Mutating a helical minibinder against an Ancylostoma SCP domain-containing protein

The starting design was a 94-residue minibinder that rested mainly on its third and fourth helices, with some support from the first, against a largely helical face of an SCP domain-containing protein from Ancylostoma. All structures and effects on binding described here came from computational prediction, and none was measured.

Target sequence: MTSTLLLAVQVLSSFSQLLPPEEDYTDPPDCFPLGRCLDANARKCIAAQIEDIKDQCDGGPDYFCFFESAAGYELQDPNTYKRIFKELRITKLEYEGGKGTYNSIAAFLNASAQNWTTQLRKMEHKYKFGCQCSNKNGEYQLVCLFA

Starting binder: MEDSKEEVKRIKELIEELIEELKKIVEKMSPPAREKVEKYIEKYERDKDKIPLIEKVMYAAEILQQILKRMPGPESERIKEIQNEFLKRLFGED

Computed backbone of the complex, before any changes:
Amino acid sequence: MTSTLLLAVQVLSSFSQLLPPEEDYTDPPDCFPLGRCLDANARKCIAAQIEDIKDQCDGGPDYFCFFESAAGYELQDPNTYKRIFKELRITKLEYEGGKGTYNSIAAFLNASAQNWTTQLRKMEHKYKFGCQCSNKNGEYQLVCLFA
Amino acid sequence: MEDSKEEVKRIKELIEELIEELKKIVEKMSPPAREKVEKYIEKYERDKDKIPLIEKVMYAAEILQQILKRMPGPESERIKEIQNEFLKRLFGED
Repeated sequence: MTSTLLLAVQVLSSFSQLLPPEEDYTDPPDCFPLGRCLDANARKCIAAQIEDIKDQCDGGPDYFCFFESAAGYELQDPNTYKRIFKELRITKLEYEGGKGTYNSIAAFLNASAQNWTTQLRKMEHKYKFGCQCSNKNGEYQLVCLFA
Repeated sequence: MEDSKEEVKRIKELIEELIEELKKIVEKMSPPAREKVEKYIEKYERDKDKIPLIEKVMYAAEILQQILKRMPGPESERIKEIQNEFLKRLFGED
């Protein structure tokens, strides 16, 4: 085994605190802005919380823009796509905040992820996910789709 | 049962249409990016007759993801439109 290989491994381990957390912890990709409330920071927030709750491996489920866009369709026309979700074996988690219950998207996203803790920990064989939210004058809704 | 079978056929056809459109886009990508994305398309073409429908959707989602990661600026808006049109047809049938 070469000293260079051992040094590279040690350097990577030592640099874990020096590297930006987003790069080391698999930040979600920049999805296209869809004109909805899930901007890049909110996307990072919900993705990080879901990964933390599932805590089964480094990769957890990967965040995919495809499923974020699909979640947007579900938000727009709720419960319209049950047949397609069944055929594609897509699992949906959803959460709603009553008007005025949450004063920020971060508070709402935190509550959503915590509400799903048991469901997320029981969820098996789902390796990809994406989310979308809406905000109607302080009334938040969130949909995440898992596949 | 008959409805499910027809729905599967419809989804298969949508995936093939999407993949063909994505191939046209990938051919115009810069050589380094094209080479990386083509591996995912080749995997789909190799495996498509051996995998269930849900896996085909996942391959398509992966190909879109790999293109999005490598297509900056105005060209990414076109990929967004292609993805949205696919999803509209996939989910908007009802």

Binder Val57, Ala61, Leu64, Phe86 and Leu87 gathered around the target's Phe66. Nearby, binder Phe91 lay among target Ala70, Tyr73, Tyr81, Ile84 and Phe85, while binder Ile11, Leu53 and Ile54 covered target Leu88. Polar links included hydrogen bonds from binder Gln65 to the target backbone and from binder Gln83 to target Ser69. Each trial mutated the working design, meaning the best binder so far, and was compared with it.

The first trial, Glu62Tyr + Gln83Leu + Asn84Gln, was predicted to be tolerated. In helix 3, the new tyrosine kept the contact with target Phe64 and reached Pro20. In helix 4, both new residues met target Leu34, giving up hydrogen bonds to target Ser69 and Tyr73. The binder also shifted, and the added nonpolar contact may simply have offset the lost bonds. The starting design stayed in place.

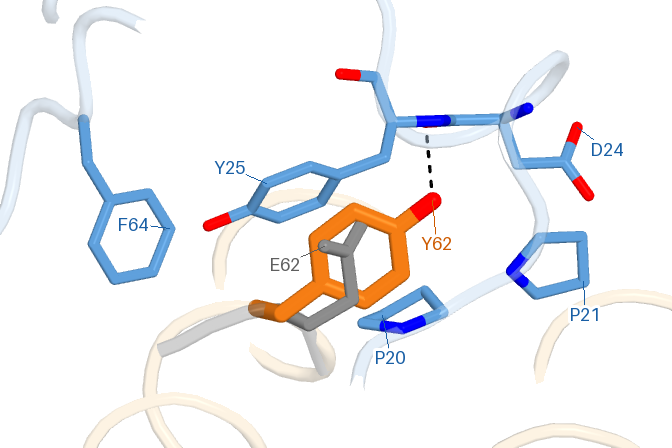
Glu62Tyr near target Pro20 and Phe64, with the old binder laid onto the new pose; in the close-ups, old side chains are gray, new ones orange and target residues blue. The close-ups each come from a single predicted structure, whose polar contacts are dashed; some don't hold up in repeat predictions, and the text doesn't count them.

Ile54Thr, in trial 2, was predicted to be advantageous and entered the working design. This helix 3 position touched target Leu88 and Arg89 both before and after, while a salt bridge appeared elsewhere between binder Lys69 and target Asp62. A smaller, partly polar side chain may suit a spot bordered by arginine, though the local contacts do not explain the gain.

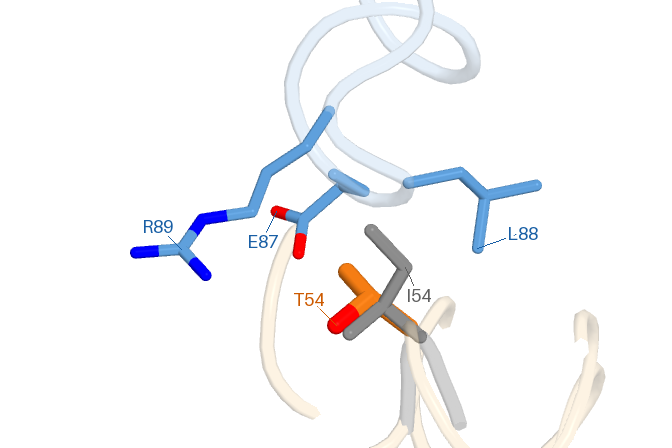
Ile54Thr beside target Glu87, Leu88 and Arg89.

Trial 3 combined Met58Ile + Gln83Asn, which proved advantageous in the prediction, and both were carried forward. In helix 3, the isoleucine stayed against target Lys128 and Ala147 but left Phe67. The shorter amide at binder position 83 kept the hydrogen bond to target Ser69 and exchanged Phe66 for Leu34. Binder Leu68 and Lys80 also settled onto target Leu34, although the recent salt bridge disappeared. A closer fit around that leucine may have helped, but neither mutation can be credited alone.

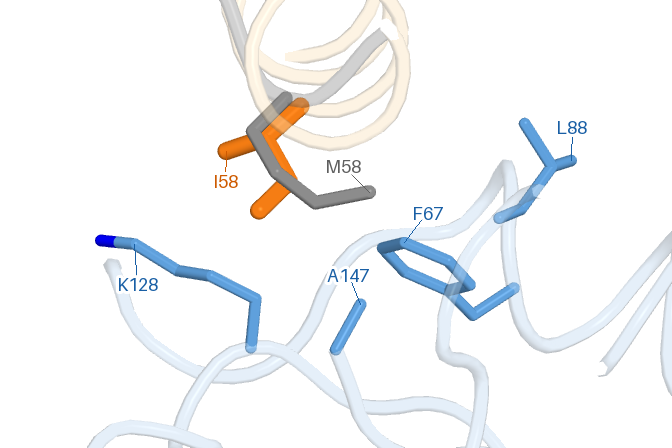
Met58Ile with target Phe67, Leu88, Lys128 and Ala147.

For Phe91Leu, in trial 4, the prediction was that it would be tolerated, and it was not adopted. Near the end of helix 4, leucine still reached target Tyr73, Tyr81 and Ile84, but no longer Ala70 or Phe85. A smaller hydrophobic group apparently covered enough of this aromatic patch.

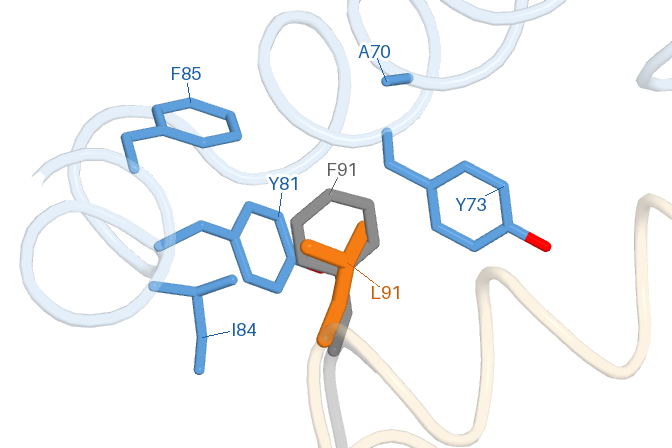
Phe91Leu among target Ala70, Tyr73, Tyr81, Ile84 and Phe85.

Trial 5 brought Glu7Tyr + Leu87Val, also predicted to be tolerated. The helix 1 glutamate had only grazed target Arg83, Ile84 and Glu87, whereas tyrosine lay against them and hydrogen-bonded to the Ile84 backbone. In helix 4, valine retained the leucine's partners, target Phe66, Ser69, Ala70 and Tyr73. The binder moved, losing other contacts as it gained these, and the pair was set aside.

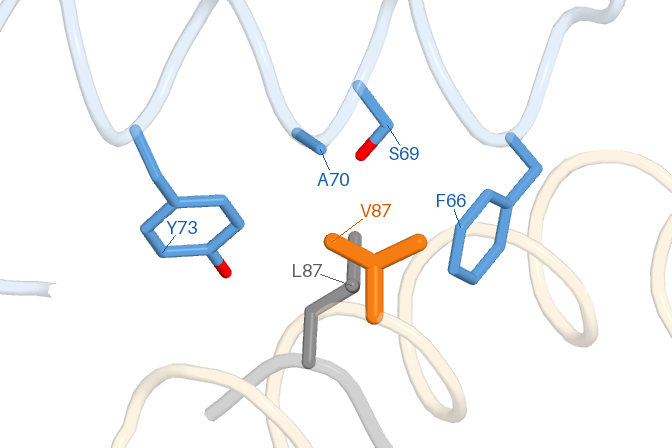
Leu87Val facing target Phe66, Ser69, Ala70 and Tyr73.

In trial 6, Leu68Ala + Met71Gln + Asn84Asp made no appreciable predicted difference and was not kept. Alanine in helix 3 held on to target Leu34 but lost Pro33 and Cys65. Binder position 71, in a loop, had no steady partner either way, while the new aspartate formed a salt bridge with target Arg36. That charge pair could have compensated for the reduced packing.

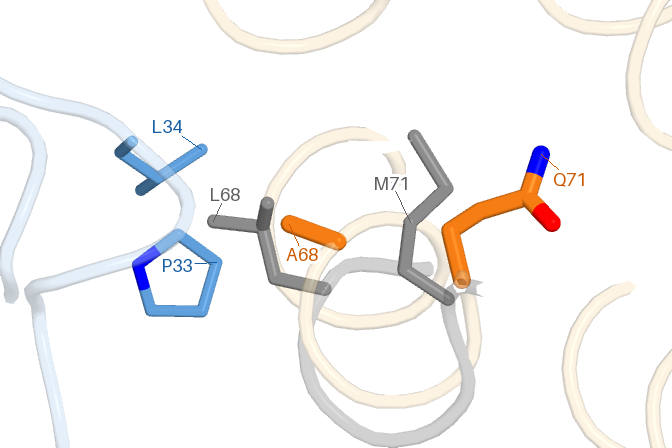
Leu68Ala and Met71Gln near target Pro33 and Leu34, with the old binder laid onto the new pose.

Leu90Ile, in trial 7, was predicted to be severely damaging and was dropped. The helix 4 leucine had rested on target Ile84 and Leu88, but isoleucine only brushed Ile84. Farther away, binder Leu68 and Lys80 lost hold of target Leu34. These isomers are similarly hydrophobic, so shape is the likely cause: isoleucine branches nearer the backbone and may not have reached into the same space.

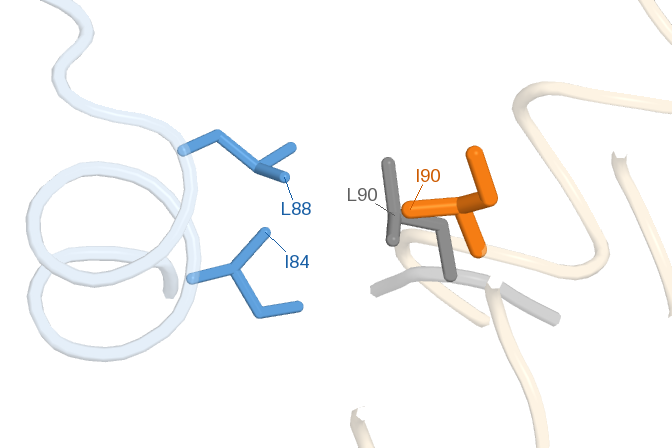
Leu90Ile next to target Ile84 and Leu88.

Trial 8 introduced Leu68Asn, a damaging mutation by the prediction, so leucine remained. Asparagine made a hydrogen bond to the backbone of target Asp30 but abandoned Pro33, Leu34 and Cys65. Since alanine had been tolerated here alongside other mutations, the trouble was probably less the loss of bulk than a polar amide facing a nonpolar patch.

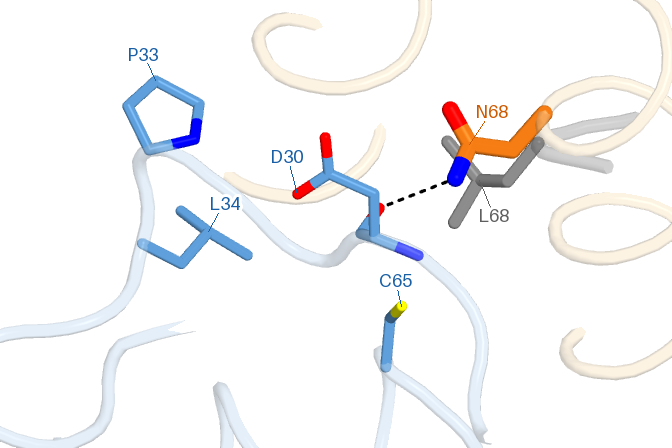
Leu68Asn with target Asp30, Pro33, Leu34 and Cys65.

Ser4Asp, in trial 9, was predicted to be tolerated and left the working design unchanged. Early in helix 1, the serine had hydrogen-bonded to target Glu87. Aspartate instead formed a salt bridge with target Arg83 while sitting close to the negative Glu87, so attraction and repulsion may have cancelled.

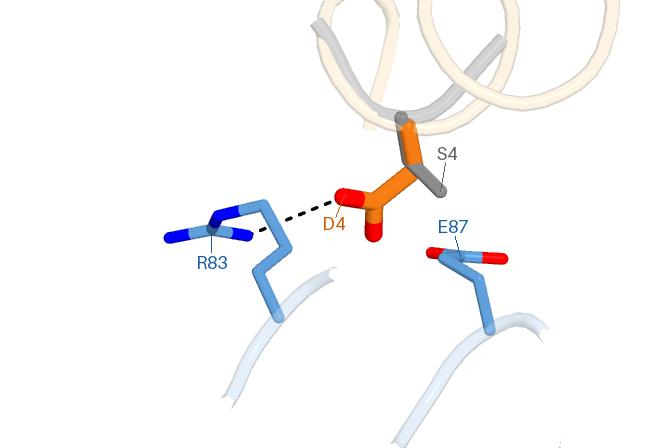
Ser4Asp near target Arg83 and Glu87.

With Leu87Lys in trial 10, the predicted effect was severely damaging, and the mutation was discarded. Lysine touched the same target residues as leucine, namely Phe66, Ser69, Ala70 and Tyr73, while binder Leu90 slipped off target Leu88. The likely cost was burying a charge among mostly nonpolar groups with no acidic partner. Touching the same residues does not mean suiting them chemically.

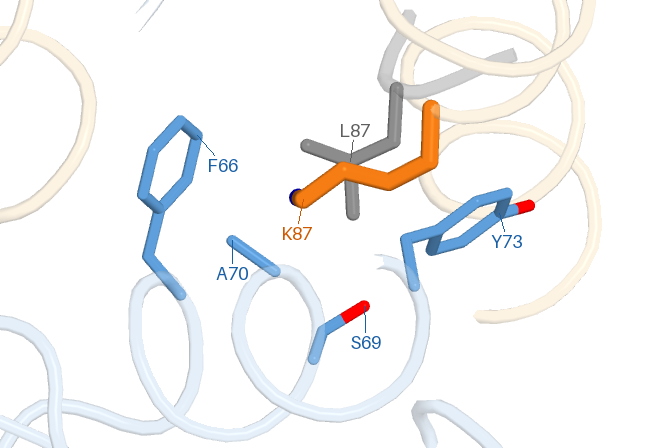
Leu87Lys against target Phe66, Ser69, Ala70 and Tyr73.

Trial 11, Leu14Ala + Asn84Asp + Glu93Leu, was predicted to be advantageous, and all three joined the working design. Binder position 14, in helix 1, had no steady target contact before or after, and the aspartate at 84 only skimmed target Tyr73. In the binder's tail, Glu93 had touched target Tyr73 and hydrogen-bonded to Tyr81, but lay near the like charge of Asp77. Leucine removed that repulsion and lay against both tyrosines. This is a plausible source of the gain, although it was not tested alone.

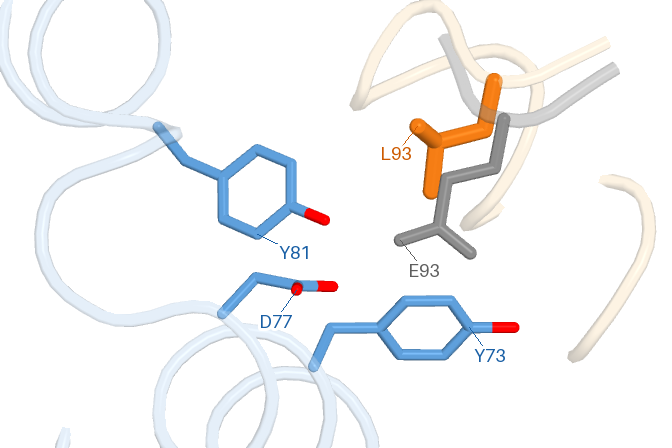
Glu93Leu beside target Tyr73, Asp77 and Tyr81.

Leu87Val returned by itself in trial 12 and was predicted to be tolerated, without being adopted. Valine again preserved the contacts with target Phe66, Ser69, Ala70 and Tyr73. Taken with the lysine result, this suggests that staying nonpolar mattered more here than matching leucine's exact size.

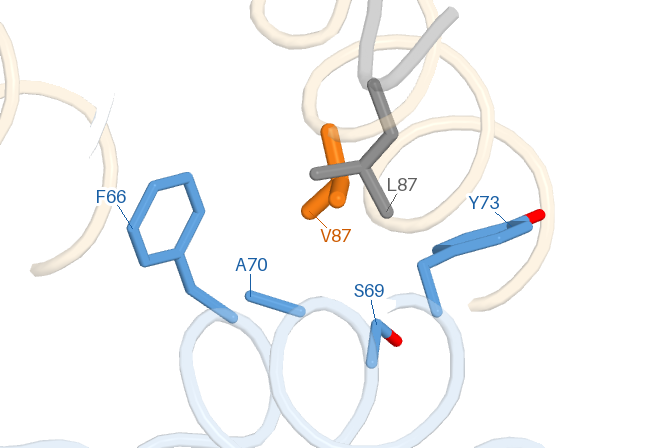
Leu87Val with target Phe66, Ser69, Ala70 and Tyr73.

Trial 13, Leu53Phe, came out as tolerated in the prediction and was not retained. The helix 3 leucine had leaned on target Leu88, whereas the larger ring made only glancing contact with Glu87 and Leu88. Close packing from this position therefore seemed dispensable.

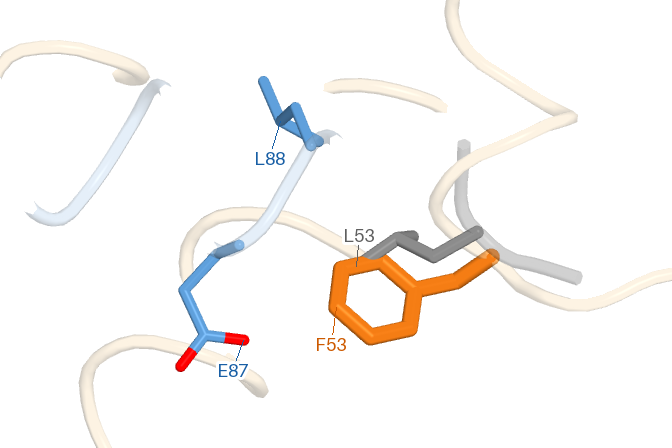
Leu53Phe near target Glu87 and Leu88.

Leu87Trp + Leu90Tyr, in trial 14, was predicted to be damaging, so both leucines stayed. Tryptophan traded target Ser69 for Phe67 and hydrogen-bonded to the Phe66 backbone, while tyrosine kept target Ile84 and Leu88. Binder Val57, however, lost target Phe66 and Leu88. The larger rings may have crowded the centre of the interface, though their separate effects are unknown.

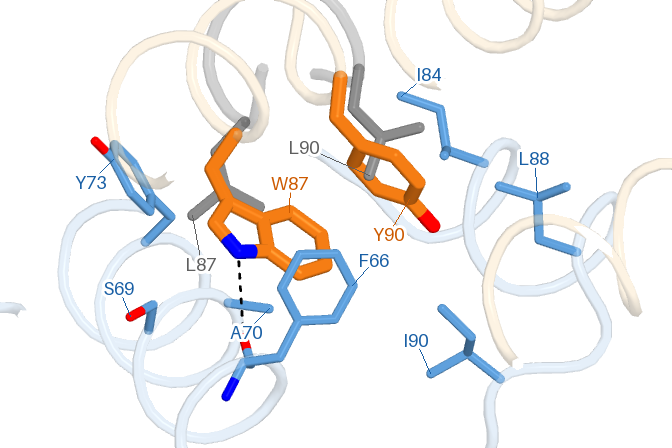
Leu87Trp and Leu90Tyr with target Phe66, Ser69, Ala70, Tyr73, Ile84 and Leu88.

In trial 15, Leu93Trp was predicted to be damaging and was also left behind. Tryptophan kept target Tyr73 and Tyr81 and added a hydrogen bond to the latter, while binder Leu64 lost target Leu34. The contacts give no clear explanation, although the bulky ring may have been harder to accommodate than leucine.

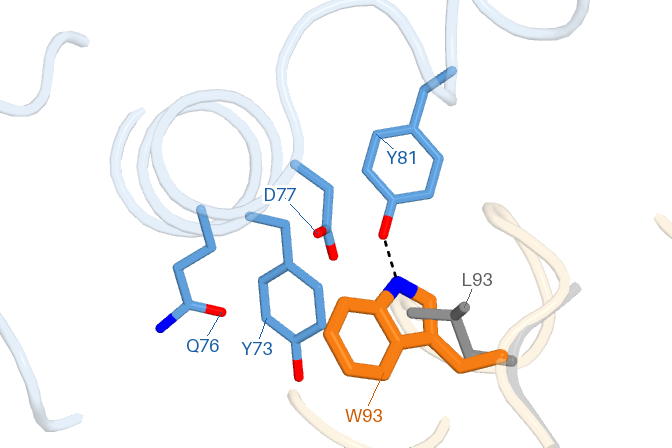
Leu93Trp among target Tyr73, Gln76, Asp77 and Tyr81.

Trial 16 paired Leu68Ala + Phe91Leu, and the prediction showed no real change. Alanine retained only target Leu34, and leucine only target Tyr73 and Tyr81, while binder Ser4 and Val8 picked up target Glu87. Both sites again appeared to accept smaller nonpolar residues, but the pair was not carried forward.

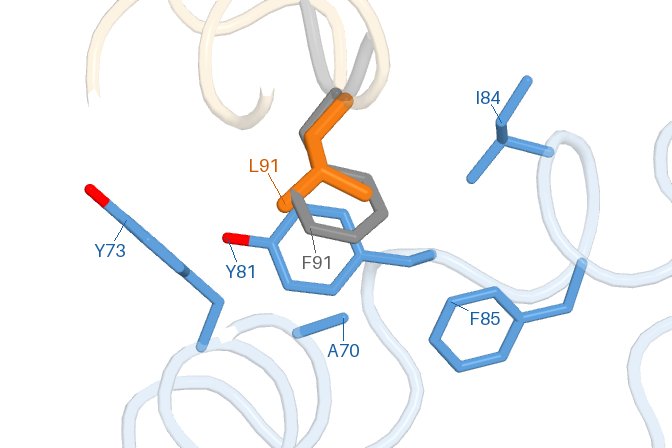
Phe91Leu with target Ala70, Tyr73, Tyr81, Ile84 and Phe85.

Asp3Thr + Lys88Arg + Phe91Leu, in trial 17, was predicted to be tolerated and did not replace the working design. Near the binder's N-terminus, threonine lost a faint contact with target Arg83. In helix 4, arginine grazed target Tyr73 just as lysine had, and leucine once more kept Tyr73 and Tyr81. The first two positions were marginal, which probably left them little influence.

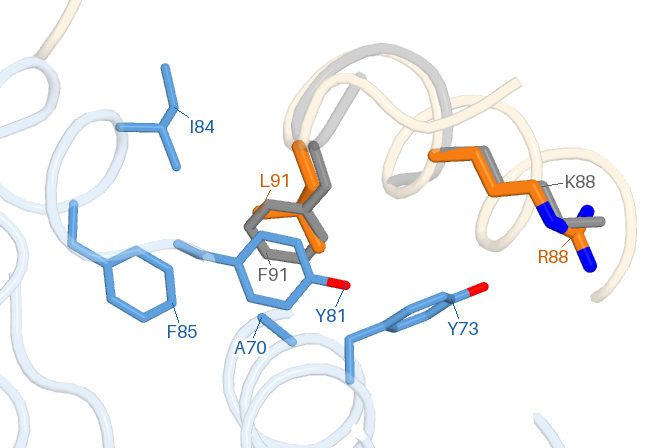
Phe91Leu and Lys88Arg near target Tyr73, Tyr81 and Ile84.

The best design overall was the one from trial 11, carrying Leu14Ala + Ile54Thr + Met58Ile + Gln83Asn + Asn84Asp + Glu93Leu. Its interface was modelled with confidence, and its predicted binding was far better than that of the starting design.

Final binder: MEDSKEEVKRIKEAIEELIEELKKIVEKMSPPAREKVEKYIEKYERDKDKIPLTEKVIYAAEILQQILKRMPGPESERIKEINDEFLKRLFGLD

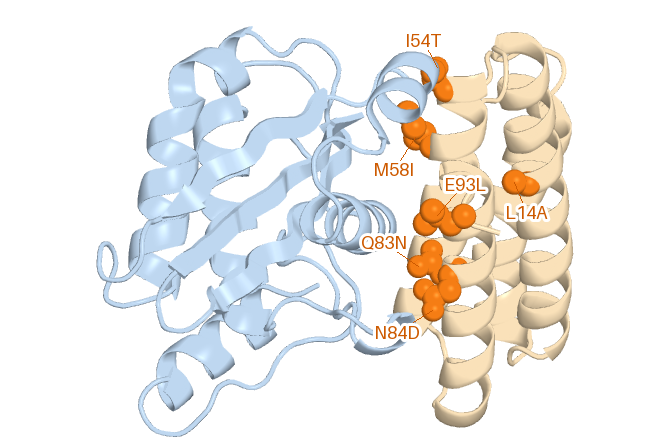
The whole final complex, with the target pale blue, the binder pale orange and side chains that differ from the start as orange spheres.

For this target, the predictions favor a continuous nonpolar surface on binder helices 3 and 4. Binder positions 57, 61, 64, 86 and 87 enclose target Phe66, with leucine or valine suiting 87. Leucine is preferred at binder 90, against target Ile84 and Leu88. The target's Tyr73 and Tyr81 are well served by phenylalanine or leucine at binder 91 and leucine at 93, and its Pro33 and Leu34 by a nonpolar residue at 68. Polar groups fit at selected sites: threonine at binder 54, asparagine at 83 bonding to target Ser69, and glutamine at 65 bonding to the target backbone.

The predictions argue against lysine at binder 87, isoleucine at 90, asparagine at 68, tryptophan at 93, and large aromatics at 87 and 90 together. An acid near target Asp77 may also be unhelpful. Extra hydrogen bonds or salt bridges were no guarantee of improvement, so the predictions favor matching shape and polarity in the hydrophobic centre first.